Substitutions in an antibody Fv against an HPt domain-containing protein

The target was an HPt domain-containing protein from Niabella.

Target sequence (residues cited without a prefix): MLATMTEPVLHNAETPYNSLDYLKDLLGNDANAVNDILNEIKVQWQEDRLHLGQAVAATDLEEVKRLLHRIKSTFSPLGPGHVLYLGVVTNGESFLEKRGSLSGDQDYWQKFMEDTEQMVGALPKEAH

Starting Fv (heavy chain H:, light chain L:, each numbered sequentially): VH: EVQLQQSGPELVKPGASVKMSCKASGYTFTNVYIHWVKQKPGQGLEWIGFIDPEDGSTKYNEKFKGKATLTSDKSSSTAYMELSSLTSKDSAVYYCARQIKGKSGLHYWGQGTTLTVSS VL: DVLMTQTPLSLPVSLGDQASISCRSSQSLQHGDYPPDLEWYLQKPGQSPKLLIYKVSNRLSGVPDRFSGSGSGTDFTLKISRVEAEDLGVYYCFQSLQGTLTFGGGTKLEIK

Here is the predicted structure of the unmutated complex.
Amino acid sequence: MLATMTEPVLHNAETPYNSLDYLKDLLGNDANAVNDILNEIKVQWQEDRLHLGQAVAATDLEEVKRLLHRIKSTFSPLGPGHVLYLGVVTNGESFLEKRGSLSGDQDYWQKFMEDTEQMVGALPKEAH
Amino acid sequence: EVQLQQSGPELVKPGASVKMSCKASGYTFTNVYIHWVKQKPGQGLEWIGFIDPEDGSTKYNEKFKGKATLTSDKSSSTAYMELSSLTSKDSAVYYCARQIKGKSGLHYWGQGTTLTVSS
Amino acid sequence: DVLMTQTPLSLPVSLGDQASISCRSSQSLQHGDYPPDLEWYLQKPGQSPKLLIYKVSNRLSGVPDRFSGSGSGTDFTLKISRVEAEDLGVYYCFQSLQGTLTFGGGTKLEIK
């Protein structure tokens, strides 16, 4: 078959991922440690989601900026290429910077939180 | 498995300096802070400071500024602490501990380095 | 600096007793509605400290559910519902709110 179908250009560390490989490397492939950090991520995300929802409802732009930076930190152990981390960078921080306000964007932020919640819920557990 | 291996015991004279090490194995020296903690014999824990191995930035407990100097060598995955102008008050066990950035807690600790300062 | 005061300094118990360890900070550790970065460590004789609980009440894996942390503001408590021999050692609270990170003075849990 002549390849007029190009493979997706997803070859390297620039490719978004949803695997735990970065976290596993960080923790020396210790499954219990990986699961502890995943639990900490889930705990922090529940707190962050609550506060982000409150800040969006209050149209508090500066608090939303602060929370997006914090949420980025919540996901940082997954690595800078992980879909959760990149989601905060692109759909959170970059979107807000371009908009410059929360005006008219309540449904956008609700979807952002719901999509993030789904991805957090999809994080796998490490088997022993 | 992540391990922090600290350098062996030190016996030194007052007025000297000592440089102890904390070598990580099982991971790269990224996305972490390395903390240092002092414990005098039979006493509690005292935080000295931390270093970010990515860029070498540090934060110190004010009590230890001028006493402790934290450095790291990313290529060898080793953090260092130098203690200067030693006195008997510096005799203690010194621990290194690893914090994952953005997470709570010092999840991994070295075994400690015993420093004895005596004449 | 934030001072962390633990009481009691020594807590003699019989095995099977409940133990309660208090940690009080000189300043509120609350930052908004977030749980404080208040942690508990156990140092067993001859060993390095080990993290037990982070953010007031969250146990690490392998920490038995007889351990529970609670508190807010300036007042925090670690409880052990039925002390076992492996629980003996010195417990430290730790805060990382601002400036210098500080340990409490320690509470030695020991057999009567």
């Amino acid at each position: 078959m002549l390849a007029t179908m190009t493979e997706p250009v997803l070859h390297n560390a620039e490719t978004p991922y949803n695997s735990l490989d970065y976290l596993k490397d960080l923790l020396g492939n210790d499954a219990n440690a990986v699961n502890d950090i995943l639990n900490e991520i889930k705990v922090q995300w529940q707190e962050d989601r609550l506060h982000l929802g409150q800040a969006v409802a209050a149209t508090d732009l500066e608090e939303v900026k602060r929370l997006l930076h914090r949420i980025k930190s919540t996901f940082s152990p997954l690595g800078p290429g992980h879909v959760l981390y990149l989601g905060v960078v692109t759909n959170g921080e970059s979107f807000l910077e371009k908009r410059g306000s929360l005006s008219g964007d309540q449904d956008y932020w609700q979807k952002f939180m719901e999509d993030t919640e789904q991805m957090v819920g999809a994080l796998p557990k490490e088997a022993h | 498995e992540v391990q922090l291996q600290q350098s062996g015991p030190e016996l030194v004279k007052p007025g000297a300096s000592v440089k102890m090490s904390c070598k990580a194995s099982g991971y790269t020296f990224t996305n972490v802070y390395i903390h240092w903690v002092k414990q005098k014999p039979g006493q509690g824990l005292e935080w000295i400071g931390f270093i970010d191995p990515e860029d070498g930035s540090t934060k110190y407990n004010e009590k230890f500024k001028g006493k402790a100097t934290l450095t790291s060598d990313k290529s060898s995955s080793t953090a260092y602490m130098e203690l200067s102008s030693l006195t008997s008050k510096d005799s203690a066990v010194y621990y290194c501990a690893r914090q994952i950035k953005g997470k709570s807690g010092l999840h991994y600790w070295g075994q400690g380095t015993t420093l004895t300062v005596s004449s | 600096d934030v001072l962390m005061t633990q009481t009691p300094l020594s807590l003699p118990v019989s095995l099977g007793d409940q133990a309660s360890i208090s940690c009080r900070s000189s300043q509120s550790l609350q930052h908004g509605d977030y749980p404080p970065d208040l942690e508990w460590y156990l140092q067993k004789p001859g060993q390095s400290p080990k993290l037990l609980i982070y953010k007031v009440s969250n146990r690490l894996s392998g920490v038995p559910d007889r351990f529970s942390g609670s508190g807010s503001g300036t007042d925090f408590t670690l409880k052990i519902s039925r002390v076992e021999a492996e629980d003996l050692g010195v417990y430290y609270c730790f805060q990382s709110l601002q400036g210098t990170l500080t340990f409490g003075g320690g509470t030695k849990l020991e057999i009567k």

All structures and changes in binding described here were predicted, not measured.

Trial 1 introduced L:D33R/L:S61I, and predicted affinity rose. In CDR-L2, L:S61 had hydrogen-bonded to D36 through both its backbone and its side chain. Isoleucine kept only the backbone bond but packed against N32, N35 and D36. In CDR-L1, L:R33 lay against H51 as the aspartate had, and elsewhere H:K101 gained a hydrogen bond to the T6 backbone. The broader packing may have outweighed the lost hydroxyl, although neither substitution was tested alone. This design became the reference, the best so far and the base for further changes.

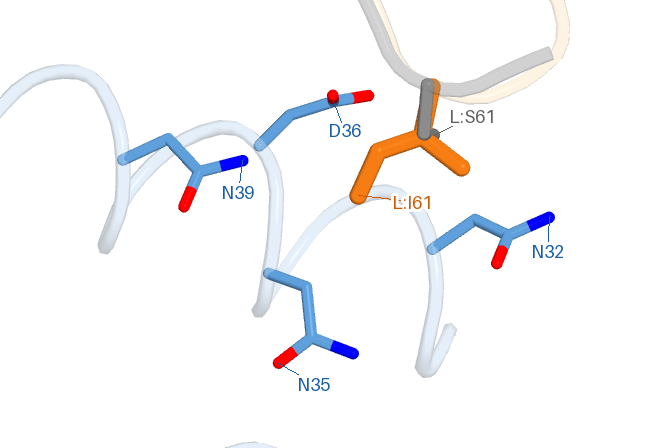
L:S61I beside N32, N35, D36 and N39, with the old side chain gray, the new one orange and target residues blue. These views use one predicted model apiece and draw its polar contacts as dashes; the discussion ignores those that don't recur across predictions.

Trial 2, H:R98L/L:Y54S, ranked far worse and was dropped. H:R98 in CDR-H3 had hydrogen-bonded to the L26 backbone, and the framework residue L:Y54 had rested on E40. A leucine side chain cannot make that bond, and serine offers much less surface than tyrosine. Either loss could have mattered, but the variant could not be placed reliably on the target.

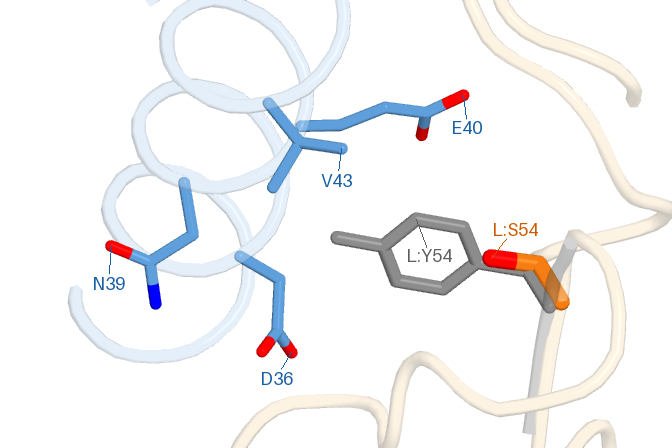
L:Y54S laid onto the earlier design's pose, with D36, N39, E40 and V43.

In trial 3, L:H31D/L:R33D strengthened the modelled interaction. The restored L:D33 packed against H51, as the arginine had, while neither residue at L:31 touched the target consistently. CDR-L1 became more negative, but the contacts did not explain the gain. Both substitutions entered the reference.

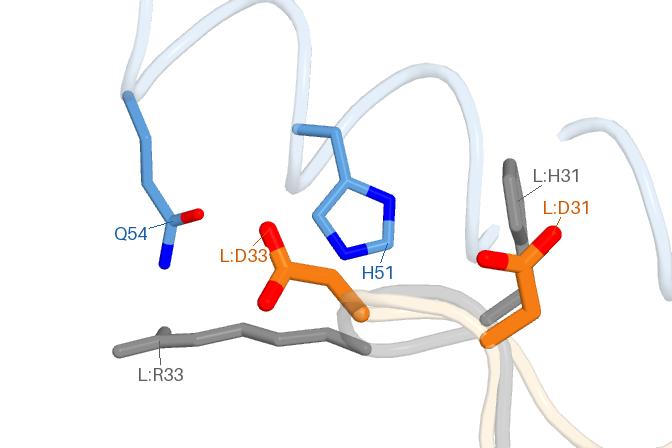
L:H31D/L:R33D, shown with H51 and Q54.

Trial 4 combined H:Y27G/H:I100F, with a large predicted loss, and was discarded. H:Y27 had leaned on L26, and H:I100 had sat in a hydrophobic patch formed by L26, L27, I37 and P77. No dependable pose emerged. The phenyl ring may have been too bulky for the patch, or glycine may have loosened CDR-H1.

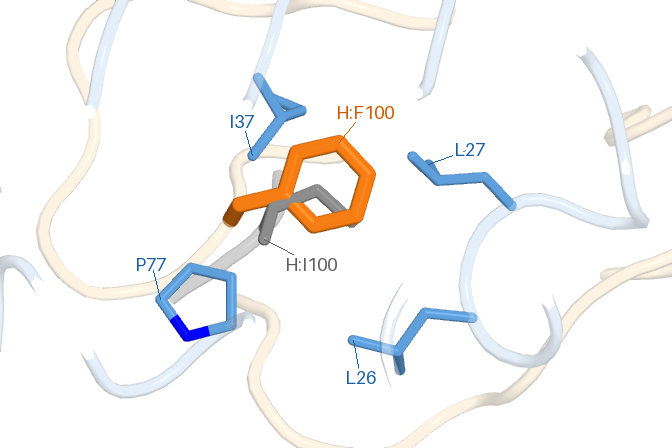
H:I100F among L26, L27, I37 and P77.

Trial 5 made H:I100T alone, and predicted affinity fell sharply, so isoleucine stayed. The binding pose was again uncertain, but here a single substitution was responsible. Threonine is branched like isoleucine, yet smaller and polar. It probably covered less of the patch and placed a hydroxyl among side chains that could not hydrogen-bond to it.

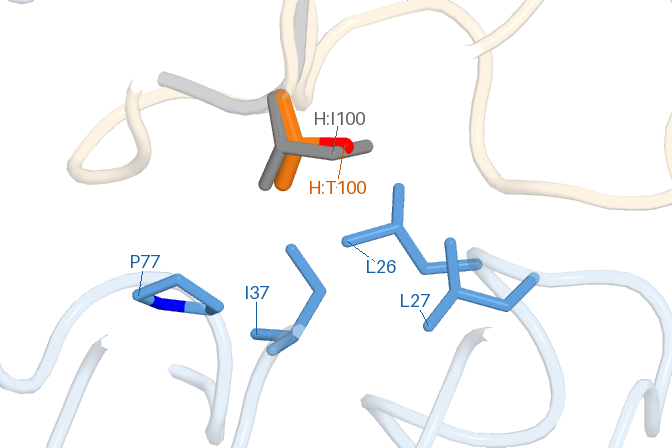
H:I100T laid onto the earlier design's pose, with L26, L27, I37 and P77.

With H:F50I/H:R98Y in trial 6, predicted binding was far weaker, and the reference stood. H:F50 had made no consistent target contact, whereas H:R98 had bonded to the L26 backbone. The variant had no trustworthy pose. A rigid tyrosine may have been unable to reproduce the bond made by the flexible arginine, though a change within the antibody at H:50 could also have contributed.

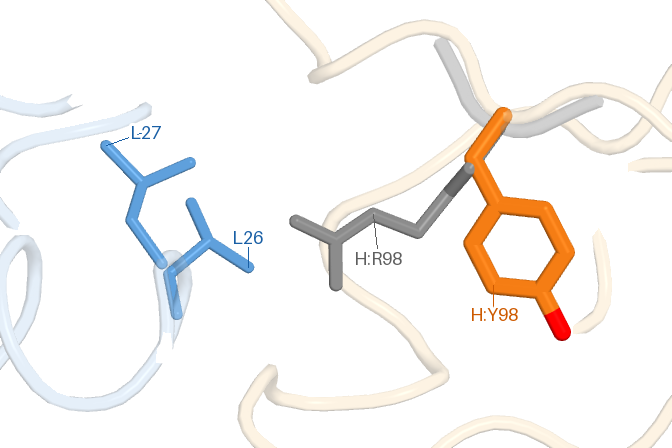
H:R98Y laid onto the earlier design's pose, with L26 and L27.

Trial 7, H:K103M, ranked better. This CDR-H3 lysine had packed against I37, E40, I41, Q44 and P77 and hydrogen-bonded to Q44 and the T74 backbone. Methionine gave up those bonds and packed against I37, E40, I41, T74 and P77, while H:N31 gained packing on S76. Stripping water from a charged group is costly, so a neutral, flexible side chain probably suited this partly hydrophobic site better. The substitution was carried into the reference.

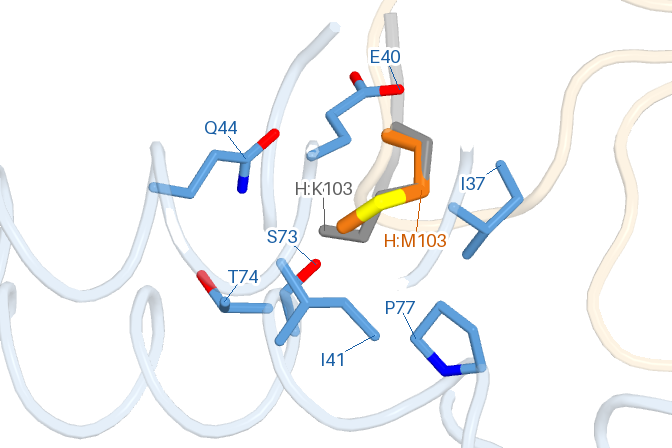
H:K103M with I37, E40, I41, Q44, S73, T74 and P77.

In trial 8, L:P35A/L:L60D made the modelled interaction much weaker and was not kept. Alanine replaced the proline's packing on E47 with a backbone hydrogen bond. L:L60 had lain against D36, and aspartate there brought two negative charges together. New hydrogen bonds from H:H107 to D36 and from L:Y54 to N39 did not compensate. Repulsion was a plausible cause, but removing the proline might also have made CDR-L1 less rigid.

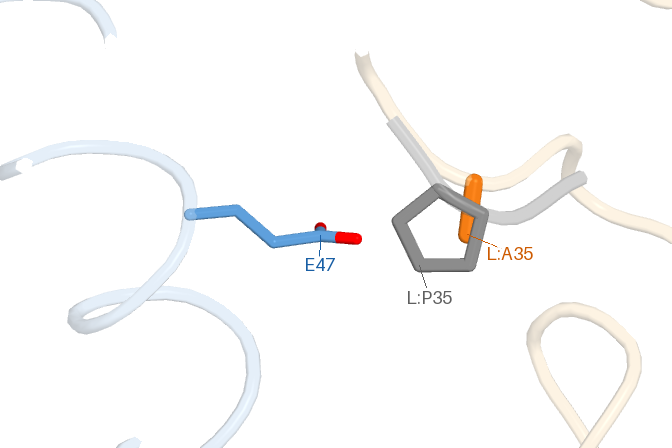
L:P35A next to E47.

Trial 9 made L:I61L, and predicted affinity stayed about the same. Leucine preserved the packing on N32, N35 and D36 and the backbone bond to D36, suggesting that the exact branching mattered little here. The reference retained isoleucine.

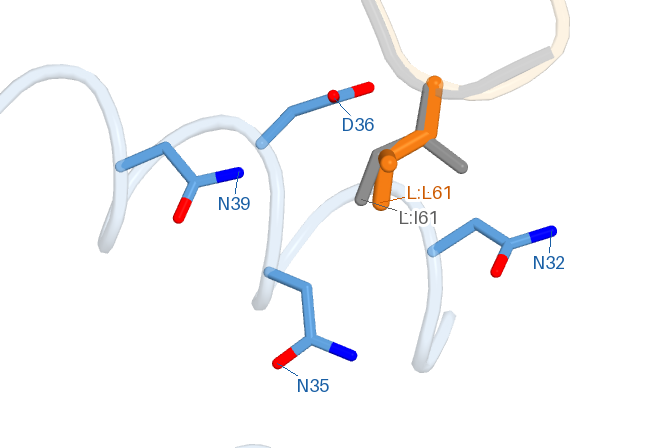
L:I61L with N32, N35, D36 and N39.

Trial 10, L:L97F, ranked about level with the reference and was not adopted. The CDR-L3 leucine had no lasting contact with the target, and phenylalanine only grazed M1, apparently too lightly to matter.

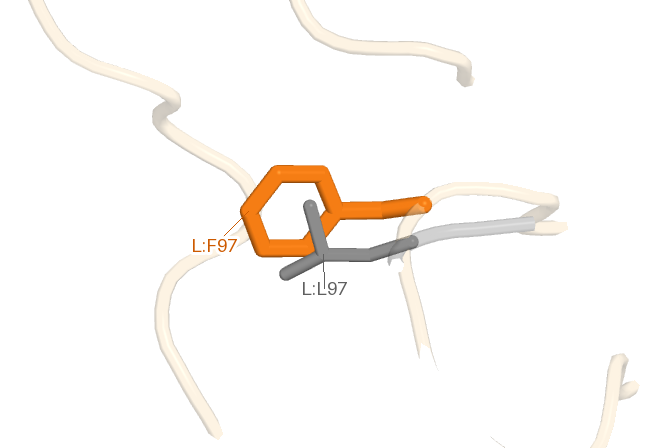
L:L97F, with no target residue near enough to be drawn.

Trial 11 paired H:N31Y/L:D33N, and predicted binding was weaker. H:N31 had packed on S76 and hydrogen-bonded to its backbone, whereas tyrosine lay against Y22 and L26 instead. L:N33 made fuller contact with H51, which the aspartate had only brushed. The lost S76 contacts may have been worth more than the new packing, although the two substitutions were not separated. Neither was kept.

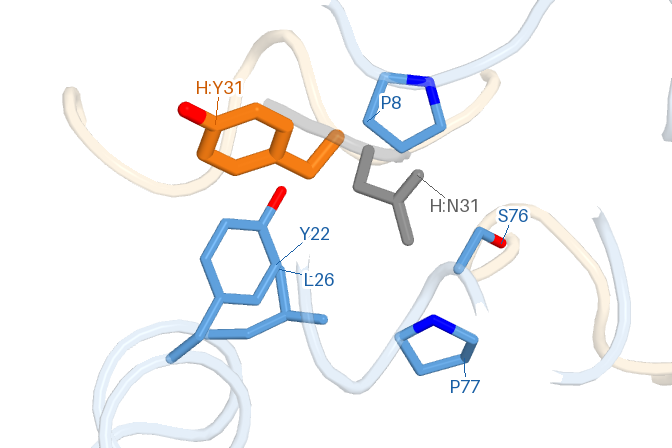
H:N31Y with P8, Y22, L26, S76 and P77.

In trial 12, H:F50Y/H:R98K left the modelled interaction essentially unchanged, and the reference held. H:Y50 made no consistent target contact, and H:K98 preserved the bond to the L26 backbone. H:H107 gained a hydrogen bond to E40, while H:V2 lost its packing on L27. Set beside the leucine and tyrosine variants, this suggested that H:98 needed a long, positively charged hydrogen-bond donor, though each of those trials included a second substitution.

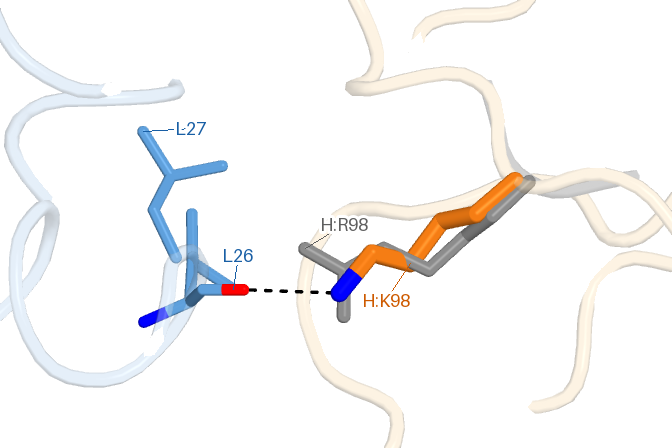
H:R98K beside L26 and L27.

Trial 13, H:Y27H, brought no clear predicted gain or loss. Both rings merely skimmed D25 and L26, as might be expected of a peripheral position. Tyrosine remained in the reference.

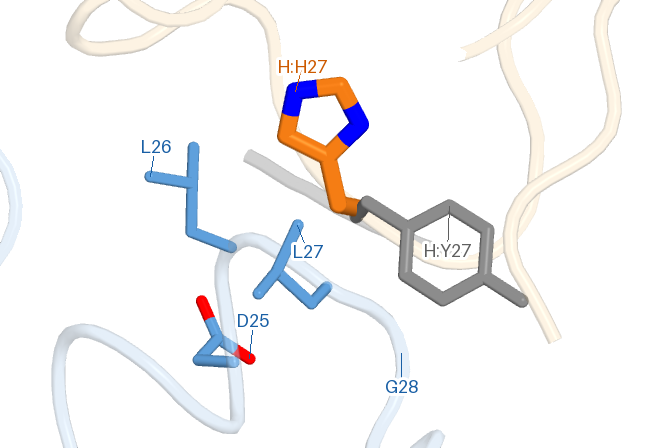
H:Y27H with D25, L26, L27 and G28.

After H:Y108F in trial 14, predicted binding was much as before. Phenylalanine kept the packing on L27 and also reached A33, and H:H107 gained a hydrogen bond to E40. The tyrosine hydroxyl thus seemed dispensable, but the added contacts gave no evident advantage, and the substitution was left out.

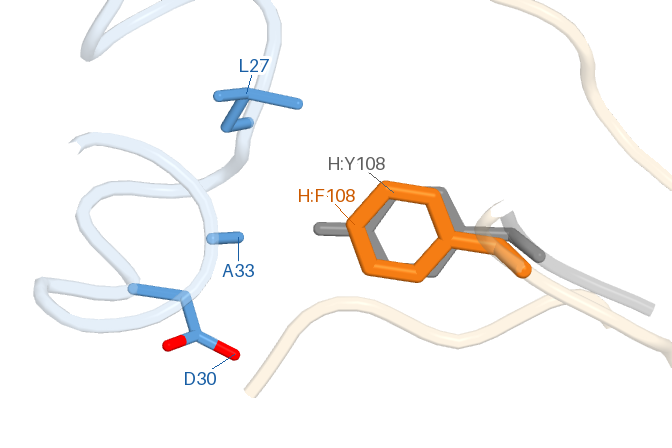
H:Y108F with L27, D30 and A33.

Trial 15 introduced H:D55N/H:I100R, and predicted affinity fell steeply. H:D55 had packed against T6, and H:I100 against L26, L27 and P77. The variant's position on the target could not be established. A long, charged arginine probably suited the hydrophobic patch poorly, in keeping with the threonine result, though H:D55N may have added to the loss. The pair was discarded.

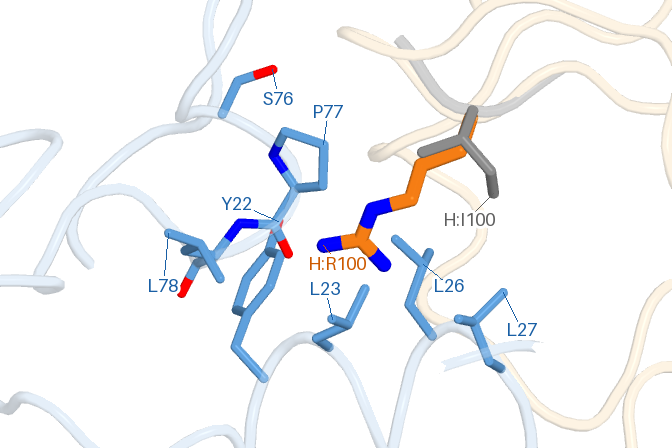
H:I100R laid onto the earlier design's pose, with Y22, L23, L26, L27, S76, P77 and L78.

Trial 16, L:F94Y/L:S96G, ranked about the same and was not carried forward. L:S96 had packed on M1 and hydrogen-bonded to its backbone, and L:F94 had touched it lightly. Neither replacement kept a consistent contact. Chain ends are often mobile, which may be why these contacts with the target's first residue counted for little.

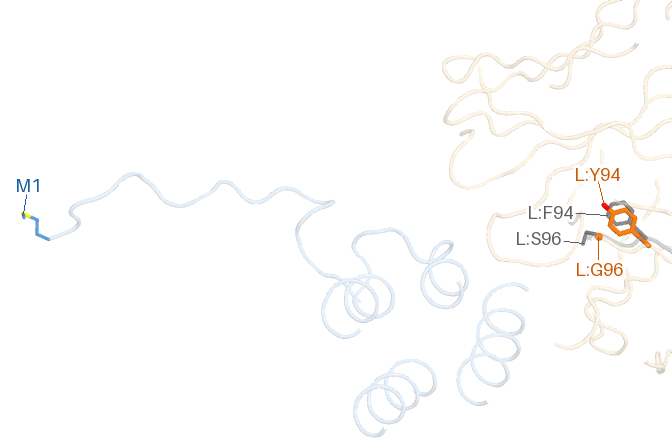
L:F94Y/L:S96G, shown with M1.

In trial 17, H:Y27R/L:Y34Q weakened the modelled interaction and was set aside. H:R27 turned a glancing contact into packing and a salt bridge with D25. L:Y34 had lain across E47, H51 and R70 and hydrogen-bonded to D48. Glutamine bonded to H51 and R70 instead and packed only on H51. Losing the broad ring and its bond to D48 may have outweighed the new polar contacts, but neither substitution was isolated.

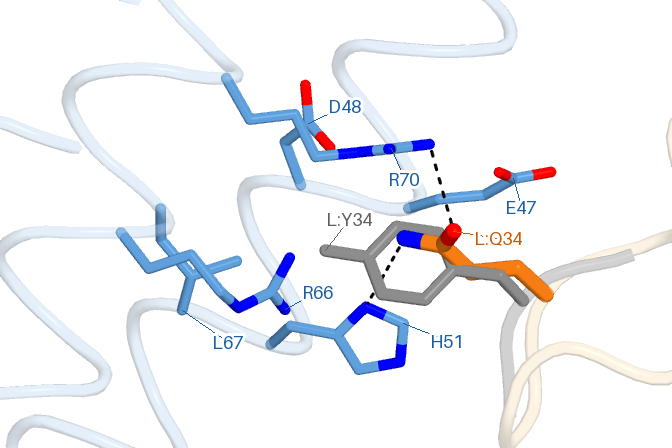
L:Y34Q with E47, D48, H51, R66, L67 and R70.

The best design overall was the reference from trial 7, which differed from the start by H:K103M/L:H31D/L:S61I. It ranked far better than the starting Fv, and its interface was predicted with confidence.

Its sequence: VH: EVQLQQSGPELVKPGASVKMSCKASGYTFTNVYIHWVKQKPGQGLEWIGFIDPEDGSTKYNEKFKGKATLTSDKSSSTAYMELSSLTSKDSAVYYCARQIKGMSGLHYWGQGTTLTVSS VL: DVLMTQTPLSLPVSLGDQASISCRSSQSLQDGDYPPDLEWYLQKPGQSPKLLIYKVSNRLIGVPDRFSGSGSGTDFTLKISRVEAEDLGVYYCFQSLQGTLTFGGGTKLEIK

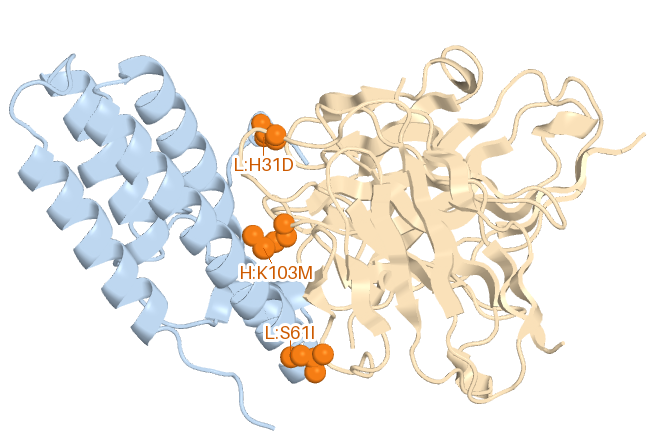
The whole final complex, with the target pale blue, the binder pale orange and side chains that differ from the start as orange spheres.

For this target, the predictions favored an interface centred on CDR-H3, with nonpolar side chains against L26, L27, I37, I41 and P77. The clearest evidence, from single substitutions, supported isoleucine over threonine at H:100 and methionine over lysine at H:103. Paired substitutions pointed less firmly to arginine or lysine at H:98 for the L26 backbone, asparagine at H:31 for S76, and tyrosine at L:34 for E47, D48, H51 and R70. Isoleucine and leucine served about equally at L:61, beside N32, N35 and D36.

The predictions argued against polar or charged residues at H:100, and possibly against aromatic bulk there, loss of the basic side chain at H:98, and an acid at L:60 next to D36. Conservative ring changes at H:27 and H:108, and contacts added or removed at M1, made little difference to predicted binding.